# Nanobody variants against a bacterial DUF493 domain-containing protein

Target sequence: MEHRPAIDYPCLWLYKVIGCGEEELLAAISEILGETPYTLSHSNTSRSGKYLSLNLEVMVSSEEARNSFFATLREHSAVKMVL

Starting nanobody, numbered sequentially along the chain: EVQLVESGGGVVQPGGSLRLSCAASGFTDNIKLMYWYRQAAGIERELIASISRSGTTKYVDSVKGRFTISRDNSENTMYLQMNSLRAEDTGLYYCTALVAYYSGSSVTYRNYWGQGTLVTVSS

Here is the predicted structure of the unmutated complex.
Amino acid sequence: MEHRPAIDYPCLWLYKVIGCGEEELLAAISEILGETPYTLSHSNTSRSGKYLSLNLEVMVSSEEARNSFFATLREHSAVKMVL
Amino acid sequence: EVQLVESGGGVVQPGGSLRLSCAASGFTDNIKLMYWYRQAAGIERELIASISRSGTTKYVDSVKGRFTISRDNSENTMYLQMNSLRAEDTGLYYCTALVAYYSGSSVTYRNYWGQGTLVTVSS
Repeated sequence: MEHRPAIDYPCLWLYKVIGCGEEELLAAISEILGETPYTLSHSNTSRSGKYLSLNLEVMVSSEEARNSFFATLREHSAVKMVL
Repeated sequence: EVQLVESGGGVVQPGGSLRLSCAASGFTDNIKLMYWYRQAAGIERELIASISRSGTTKYVDSVKGRFTISRDNSENTMYLQMNSLRAEDTGLYYCTALVAYYSGSSVTYRNYWGQGTLVTVSS
């Protein structure tokens, strides 16, 4: 495989978190992140049909932390998809 | 900016009751979610209960049936009624609020934390 630049940690990582209910998504993210600082946003028009997409920015300390947040978010029942 | 002030903590015997309050002030119109965390000595904070703007509640198993979260939106105050208290319920109880900020075509959410109120359950 091709060489890729190494990621320097800690770094700010962006997840896109998609689900059907705003309140359920907000609760899930608060539960998973706990005391971890994060920035959460979406566009006013991001709700299309039944889906809402949230932009979650988290300062991740390592690749393990980055992957752990991804997996935990993806497994939560309120979350349809994480990108 | 939102400020959160917890009150109602104290010392109580096992089996006793306490009611915690969390008064929100400042930019309170767009509080979407409020919640209680607790922290026992030497342990990470634990989310124990949450309530949405629409009134939907959630609890962790260890407090279900004993604790009741409620919210008075007209006073911007959240409550935690704690019944049948046990020694393991001892800790600092923190109020948290998630607030939506609307700016042009986007929404940003921020969490705010109170300073905590101490609950001690001892015989």

All structures and binding outcomes here come from prediction rather than measurement.

## The target's helix and edge strand

The first design changes the binder from L to I at position 33 and S to K at position 54. In CDR1, L33 rests against the target's helix at L26 and A27, while S54 in CDR2 hydrogen bonds to target E23. Predicted affinity is lower, and the starting nanobody remains the parent sequence. I33 keeps both contacts and adds target E23, but K54 only grazes that glutamate despite its opposite charge. Hydrogen bonds from binder Y35 to target S30 and from the binder's G104 backbone to target N44 also vanish. The lost bonds may explain the decline.

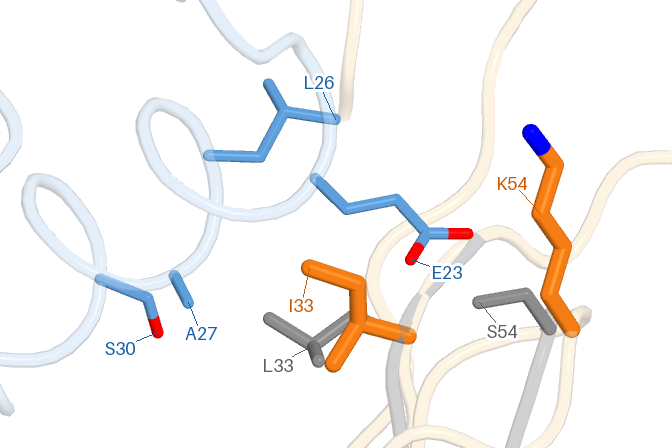
L to I at position 33 and S to K at position 54, with old side chains gray, new ones orange, and target E23, L26, A27 and S30 blue. Here and below, any dashes link polar atoms that lie close in one sampled model; the text goes by what most predictions agree on, which may be fewer bonds.

Next comes Y to V at position 109, in CDR3. The tyrosine hydrogen bonds to target E22 and H42, lies against L26, L40 and H42, and pairs its backbone with that of L40. Computed binding goes down sharply. No reliable pose emerges, plausibly because valine is too small to span the target's helix and strand.

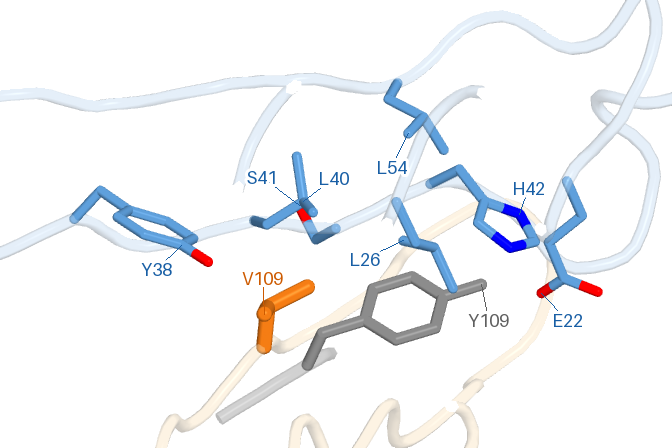
Y to V at position 109, overlaid on the parent's pose near target E22, L26, L40 and H42.

Another design pairs K to L at position 32 with V to Q at position 107. Binder K32 touches target L26, and V107 meets target H42 through packing and a backbone hydrogen bond. The modelled interface deteriorates severely. The nanobody cannot be placed with confidence, and neither mutation can be singled out.

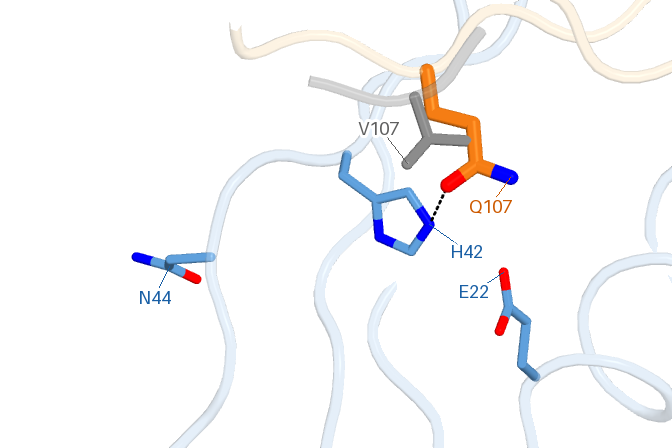
V to Q at position 107, beside target E22, H42 and N44.

In CDR2, S to N at position 52 replaces a serine that touches and hydrogen bonds to target E23. Predicted affinity is much lower. With no dependable pose, the contacts cannot explain why so modest a change costs so much.

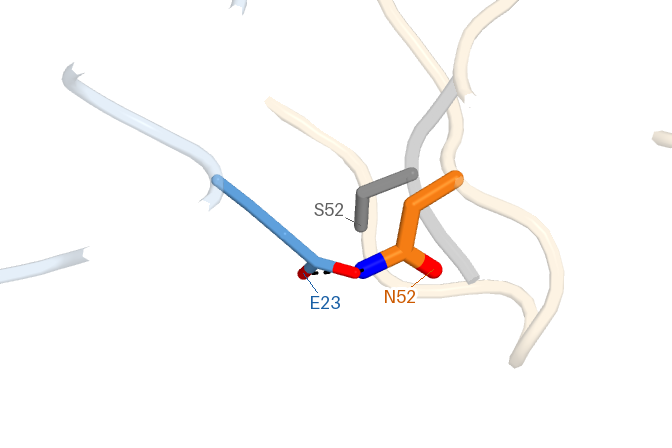
S to N at position 52, with target E23.

Two CDR3 mutations follow, L to N at position 98 and S to L at position 106. L98 leans on target L26, whereas S106 only brushes target H42, S43 and N44. Computed binding goes far down, and the pose is uncertain. A polar amide may suit the target's leucine poorly, though the change at 106 could also contribute.

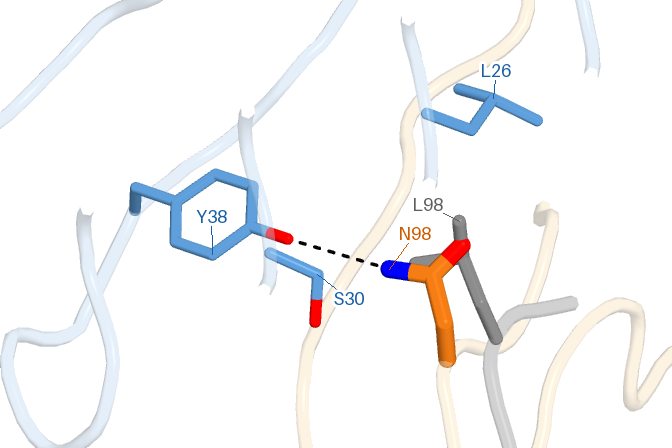
L to N at position 98, near target L26, S30 and Y38.

L to I at position 33 returns, now with T to Y at position 56. L33 sits against target L26 and A27, and T56 in CDR2 scarcely reaches target E23. The modelled interface deteriorates. I33 trades target A27 for E23, Y56 makes only glancing contact, and binder G104 and S105 lose their backbone bonds to target N44. Both isoleucine designs decline, hinting that branching near the backbone fits poorly here, but neither isolates that mutation.

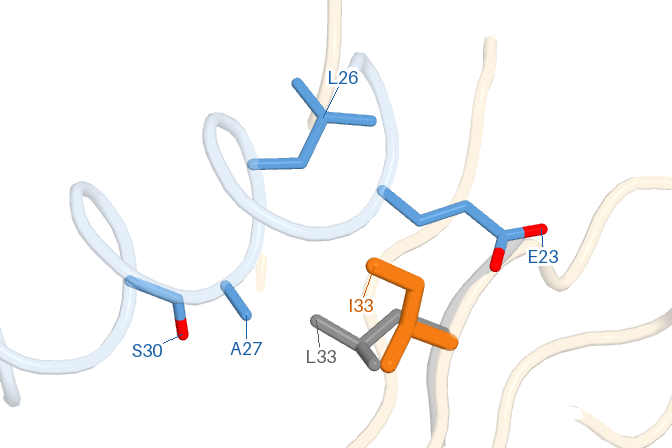
L to I at position 33, facing target E23, L26, A27 and S30.

## CDR3 along the strand

This design combines V to T at position 107 with N to Q at position 111. V107 lies against target H42 and pairs with its backbone, while N111 hydrogen bonds to target Y38. Predicted affinity is higher, and both mutations enter the parent sequence. T107 preserves the valine's contacts, and Q111 now packs against Y38. Binder Y37 also gains contact with target G34, and binder Y109 with target E22. Threonine retains a branched shape suited to strands, and the longer glutamine may fit more snugly, but their contributions are not separated.

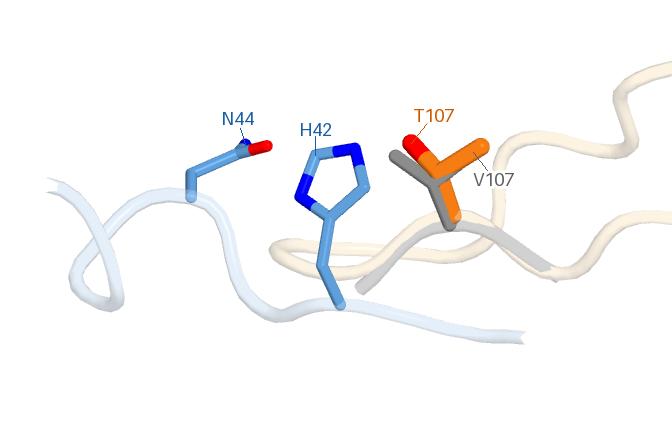
V to T at position 107, alongside target H42 and N44.

K to R at position 32 is tried with Y to L at position 109. In this parent, K32 forms a salt bridge with target E22 and touches L26, while Y109 engages target E22, L26, L40 and H42. Computed binding goes down steeply, leaving no trustworthy pose. Together with the valine result, this suggests that position 109 needs more than an aliphatic side chain, although the arginine may share the blame.

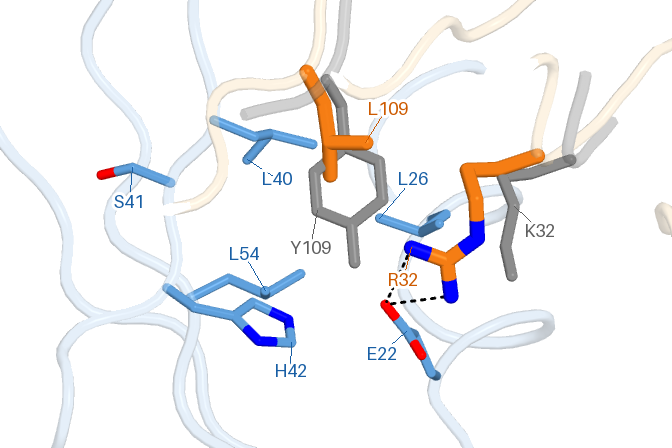
Y to L at position 109 and K to R at position 32, around target E22, L26, L40 and H42.

The next mutations are neighbours, T to N at position 107 and T to I at position 108. T107 has both packing and a backbone bond with target H42, and T108 just skims target L40 and S41. The modelled interface deteriorates markedly. N107 keeps the bond but loses the packing, and I108 adds little. Binder Y109 stops packing against target E22, though Q111 gains a hydrogen bond to target Y38. Asparagine's weaker preference for strands may be part of the cost.

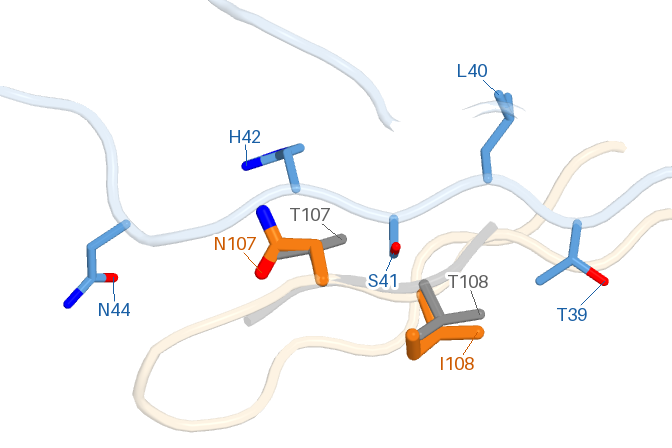
T to N at position 107 and T to I at position 108, along target T39, L40, S41 and H42.

T to S at position 56 accompanies Q to G at position 111. T56 has no consistent target contact here, while Q111 rests on target Y38. Predicted affinity is far lower. S56 hardly meets target E23, G111 holds no steady contact, and binder Y37 parts from target G34. Losing the glutamine's packing and loosening the backbone is a plausible, though unisolated, cause.

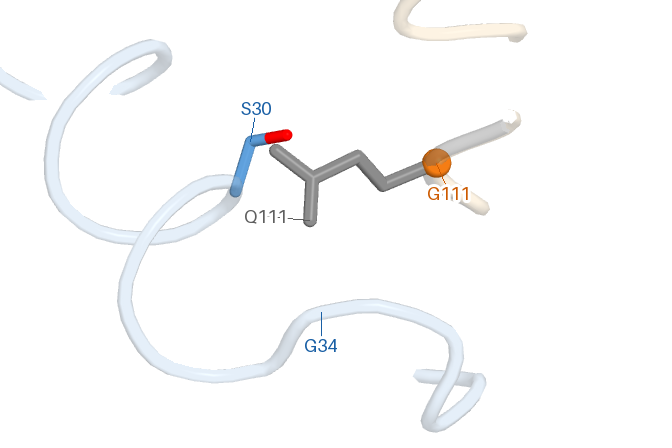
Q to G at position 111 near target S30 and G34, with the old binder overlaid on the new pose.

## CDR1 and CDR2 at the helix

A single mutation, S to Y at position 52, replaces the serine hydrogen bonded to target E23. Computed binding is essentially unchanged, and the parent sequence keeps its serine. The ring settles against target E23 and A27, so added packing may offset the missing bond.

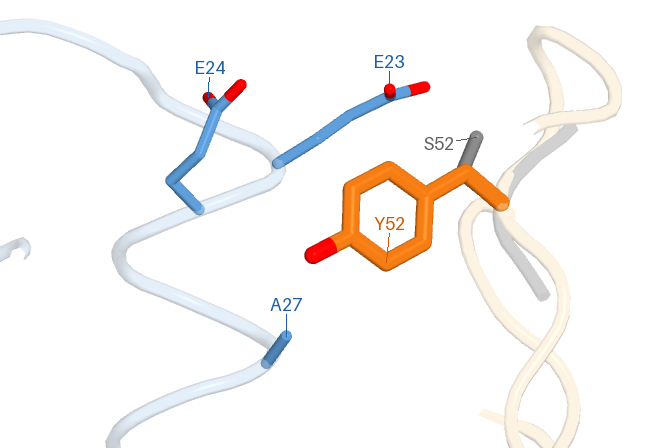
S to Y at position 52, next to target E23, E24 and A27.

L to R at position 33 comes with S to W at position 54. L33 covers target L26 and A27, and S54 hydrogen bonds to target E23. The modelled interface deteriorates. R33 retains only L26, W54 merely grazes E23, and binder Y109 loses its packing against target E22. A charge over the nonpolar patch and the loss of the serine's bond could each hurt.

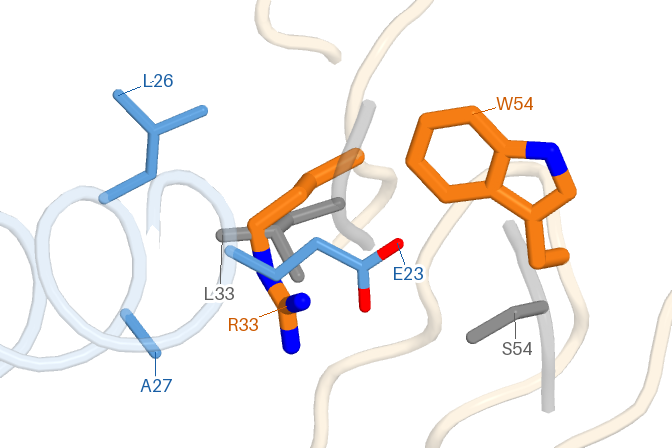
L to R at position 33 and S to W at position 54, opposite target E23, L26 and A27.

Within CDR1, K to S at position 32 joins L to F at position 33. K32 pairs with target E22 through a salt bridge and touches L26, and L33 contacts target L26 and A27. Predicted affinity comes out lower. S32 makes no lasting contact, and F33 swaps target A27 for E23. Binder L98 picks up target Y38, but Y109 loses its packing with target E22 and its hydrogen bond to H42. These losses probably outweigh the new contacts.

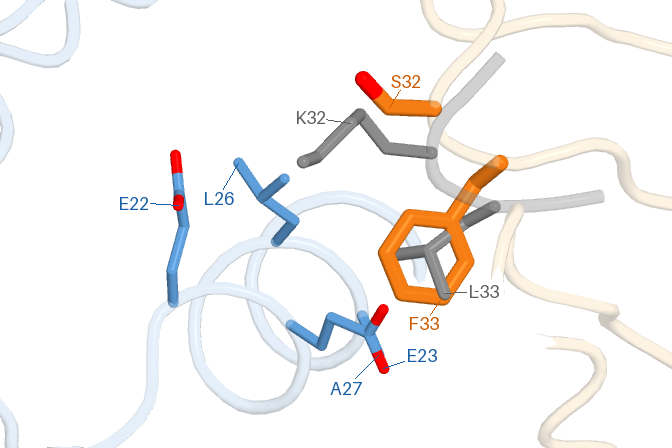
L to F at position 33 and K to S at position 32, with target E22, E23, L26 and A27.

N to S at position 30 alters a CDR1 residue that has no steady contact with the target. Computed binding goes up, and S30 is carried into the parent sequence. The serine makes no steady contact either, and binder Y109 loses its packing against target E22, so the contacts do not explain the gain. An effect on loop shape is possible.

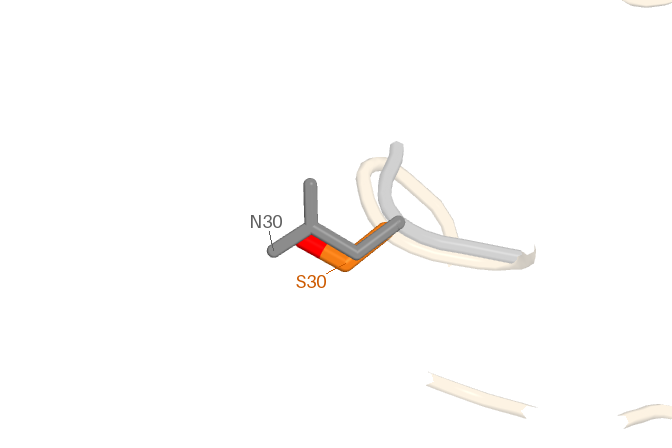
N to S at position 30, with no target residue near enough to draw.

S to H at position 52 again replaces the serine that hydrogen bonds to target E23. The modelled interface deteriorates. H52 touches E23 without that bond, while new hydrogen bonds link binder T56 to target E23 and the binder's S106 backbone to target N44. Histidine may fall short because it gives up the serine's bond without reaching target A27 as tyrosine does.

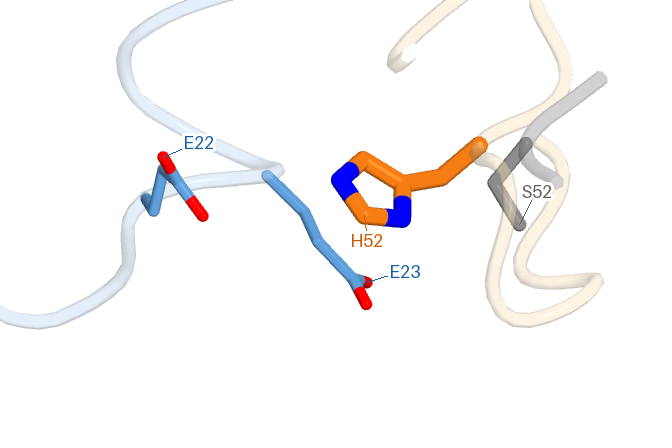
S to H at position 52, close to target E22 and E23.

## Across the helix and strand

K to Y at position 32 is combined with Q to N at position 111. In the parent sequence, K32 makes a salt bridge to target E22, and Q111 both touches and hydrogen bonds to target Y38. Predicted affinity is lower. Y32 hydrogen bonds to target E22 and lies against E22, E23 and L26, while N111 keeps only the packing with Y38. The extra ring contact apparently fails to repay the lost charge pair and hydrogen bond.

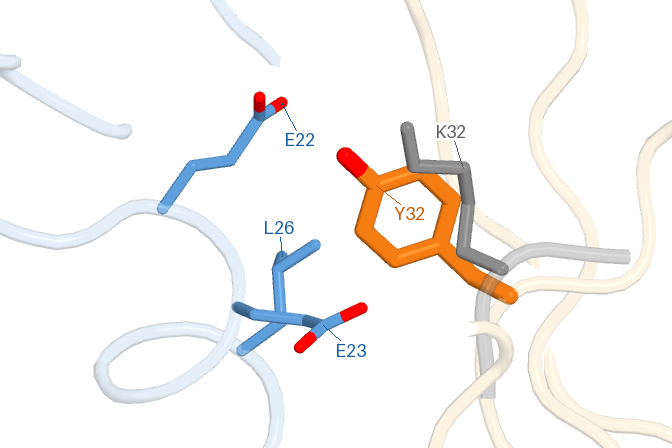
K to Y at position 32, beside target E22, E23 and L26.

Another design takes S to Y at position 52 and Y to W at position 109. S52 hydrogen bonds to target E23. Y109 hydrogen bonds to target E22 and H42, contacts L26, L40 and H42, and pairs with the L40 backbone. The modelled interface improves, and both mutations join the parent sequence.

W109 gives up the tyrosine's side-chain bonds but keeps the backbone pairing and extends its packing to target S41 and L54. Y52 lies on target E23 and A27 and hydrogen bonds to E31. Binder Y35 also gains a bond to target E31, and the S54 backbone gains one to target E23. The K32 salt bridge disappears, as do bonds from binder Y37 to target S30 and binder S103 to target N44. Since Y52 alone is neutral in an earlier parent, the broader tryptophan ring probably contributes, though the two may act together.

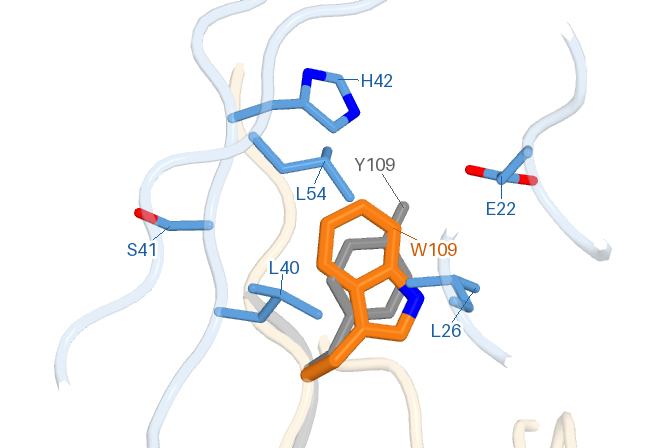
Y to W at position 109, among target E22, L26, L40, S41, H42 and L54.

L to F at position 33 is paired with Q to G at position 111. L33 rests on target L26 and A27, and Q111 holds target Y38 through packing and a hydrogen bond. Computed binding goes down heavily. No convincing pose remains to interpret, but each mutation has appeared in another design that declines, suggesting that leucine and glutamine suit these sites better.

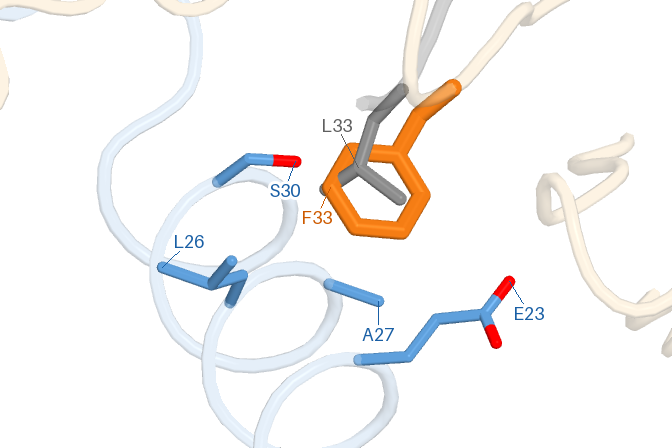
L to F at position 33, near target E23, L26, A27 and S30.

## The whole interface

The best design overall carries N to S at position 30, S to Y at position 52, V to T at position 107, Y to W at position 109 and N to Q at position 111. Its predicted affinity is far higher than that of the starting nanobody, and its interface is modelled with confidence.

Its sequence: EVQLVESGGGVVQPGGSLRLSCAASGFTDSIKLMYWYRQAAGIERELIASIYRSGTTKYVDSVKGRFTISRDNSENTMYLQMNSLRAEDTGLYYCTALVAYYSGSSTTWRQYWGQGTLVTVSS

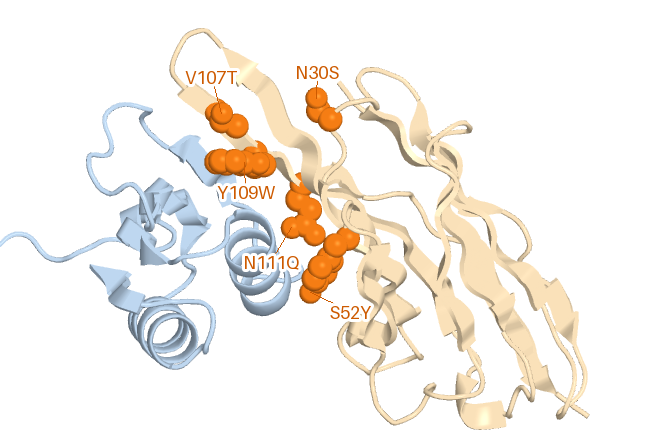
The whole final complex, with the target pale blue, the binder pale orange and side chains that differ from the start as orange spheres.

The predictions favor a CDR3 that pairs backbone to backbone with target L40, H42 and N44 through binder positions 109, 107 and 105. Position 109 does best with a large aromatic reaching across target L26, L40 and H42. Around it, the preferred combination is a small branched residue such as threonine at 107, glutamine at 111 against target Y38, and leucine at 98 against target L26.

On the helix, the predictions favor leucine at binder position 33 over target L26 and A27, and serine at 54 bonding to target E23. Position 52 accepts serine or tyrosine, and serine is preferred to asparagine at 30, outside the contact surface. Binder Y35, L47, R45 and W113 contact target S30, E31 and E35, but alternatives there are untested.

The clearest things to avoid are valine at 109 and asparagine or histidine at 52, each of which lowers predicted affinity on its own. Paired mutations argue less directly against leucine at 109, glycine at 111, amide side chains at 98 or 107, bulky residues at 54, and replacing binder K32 or L33.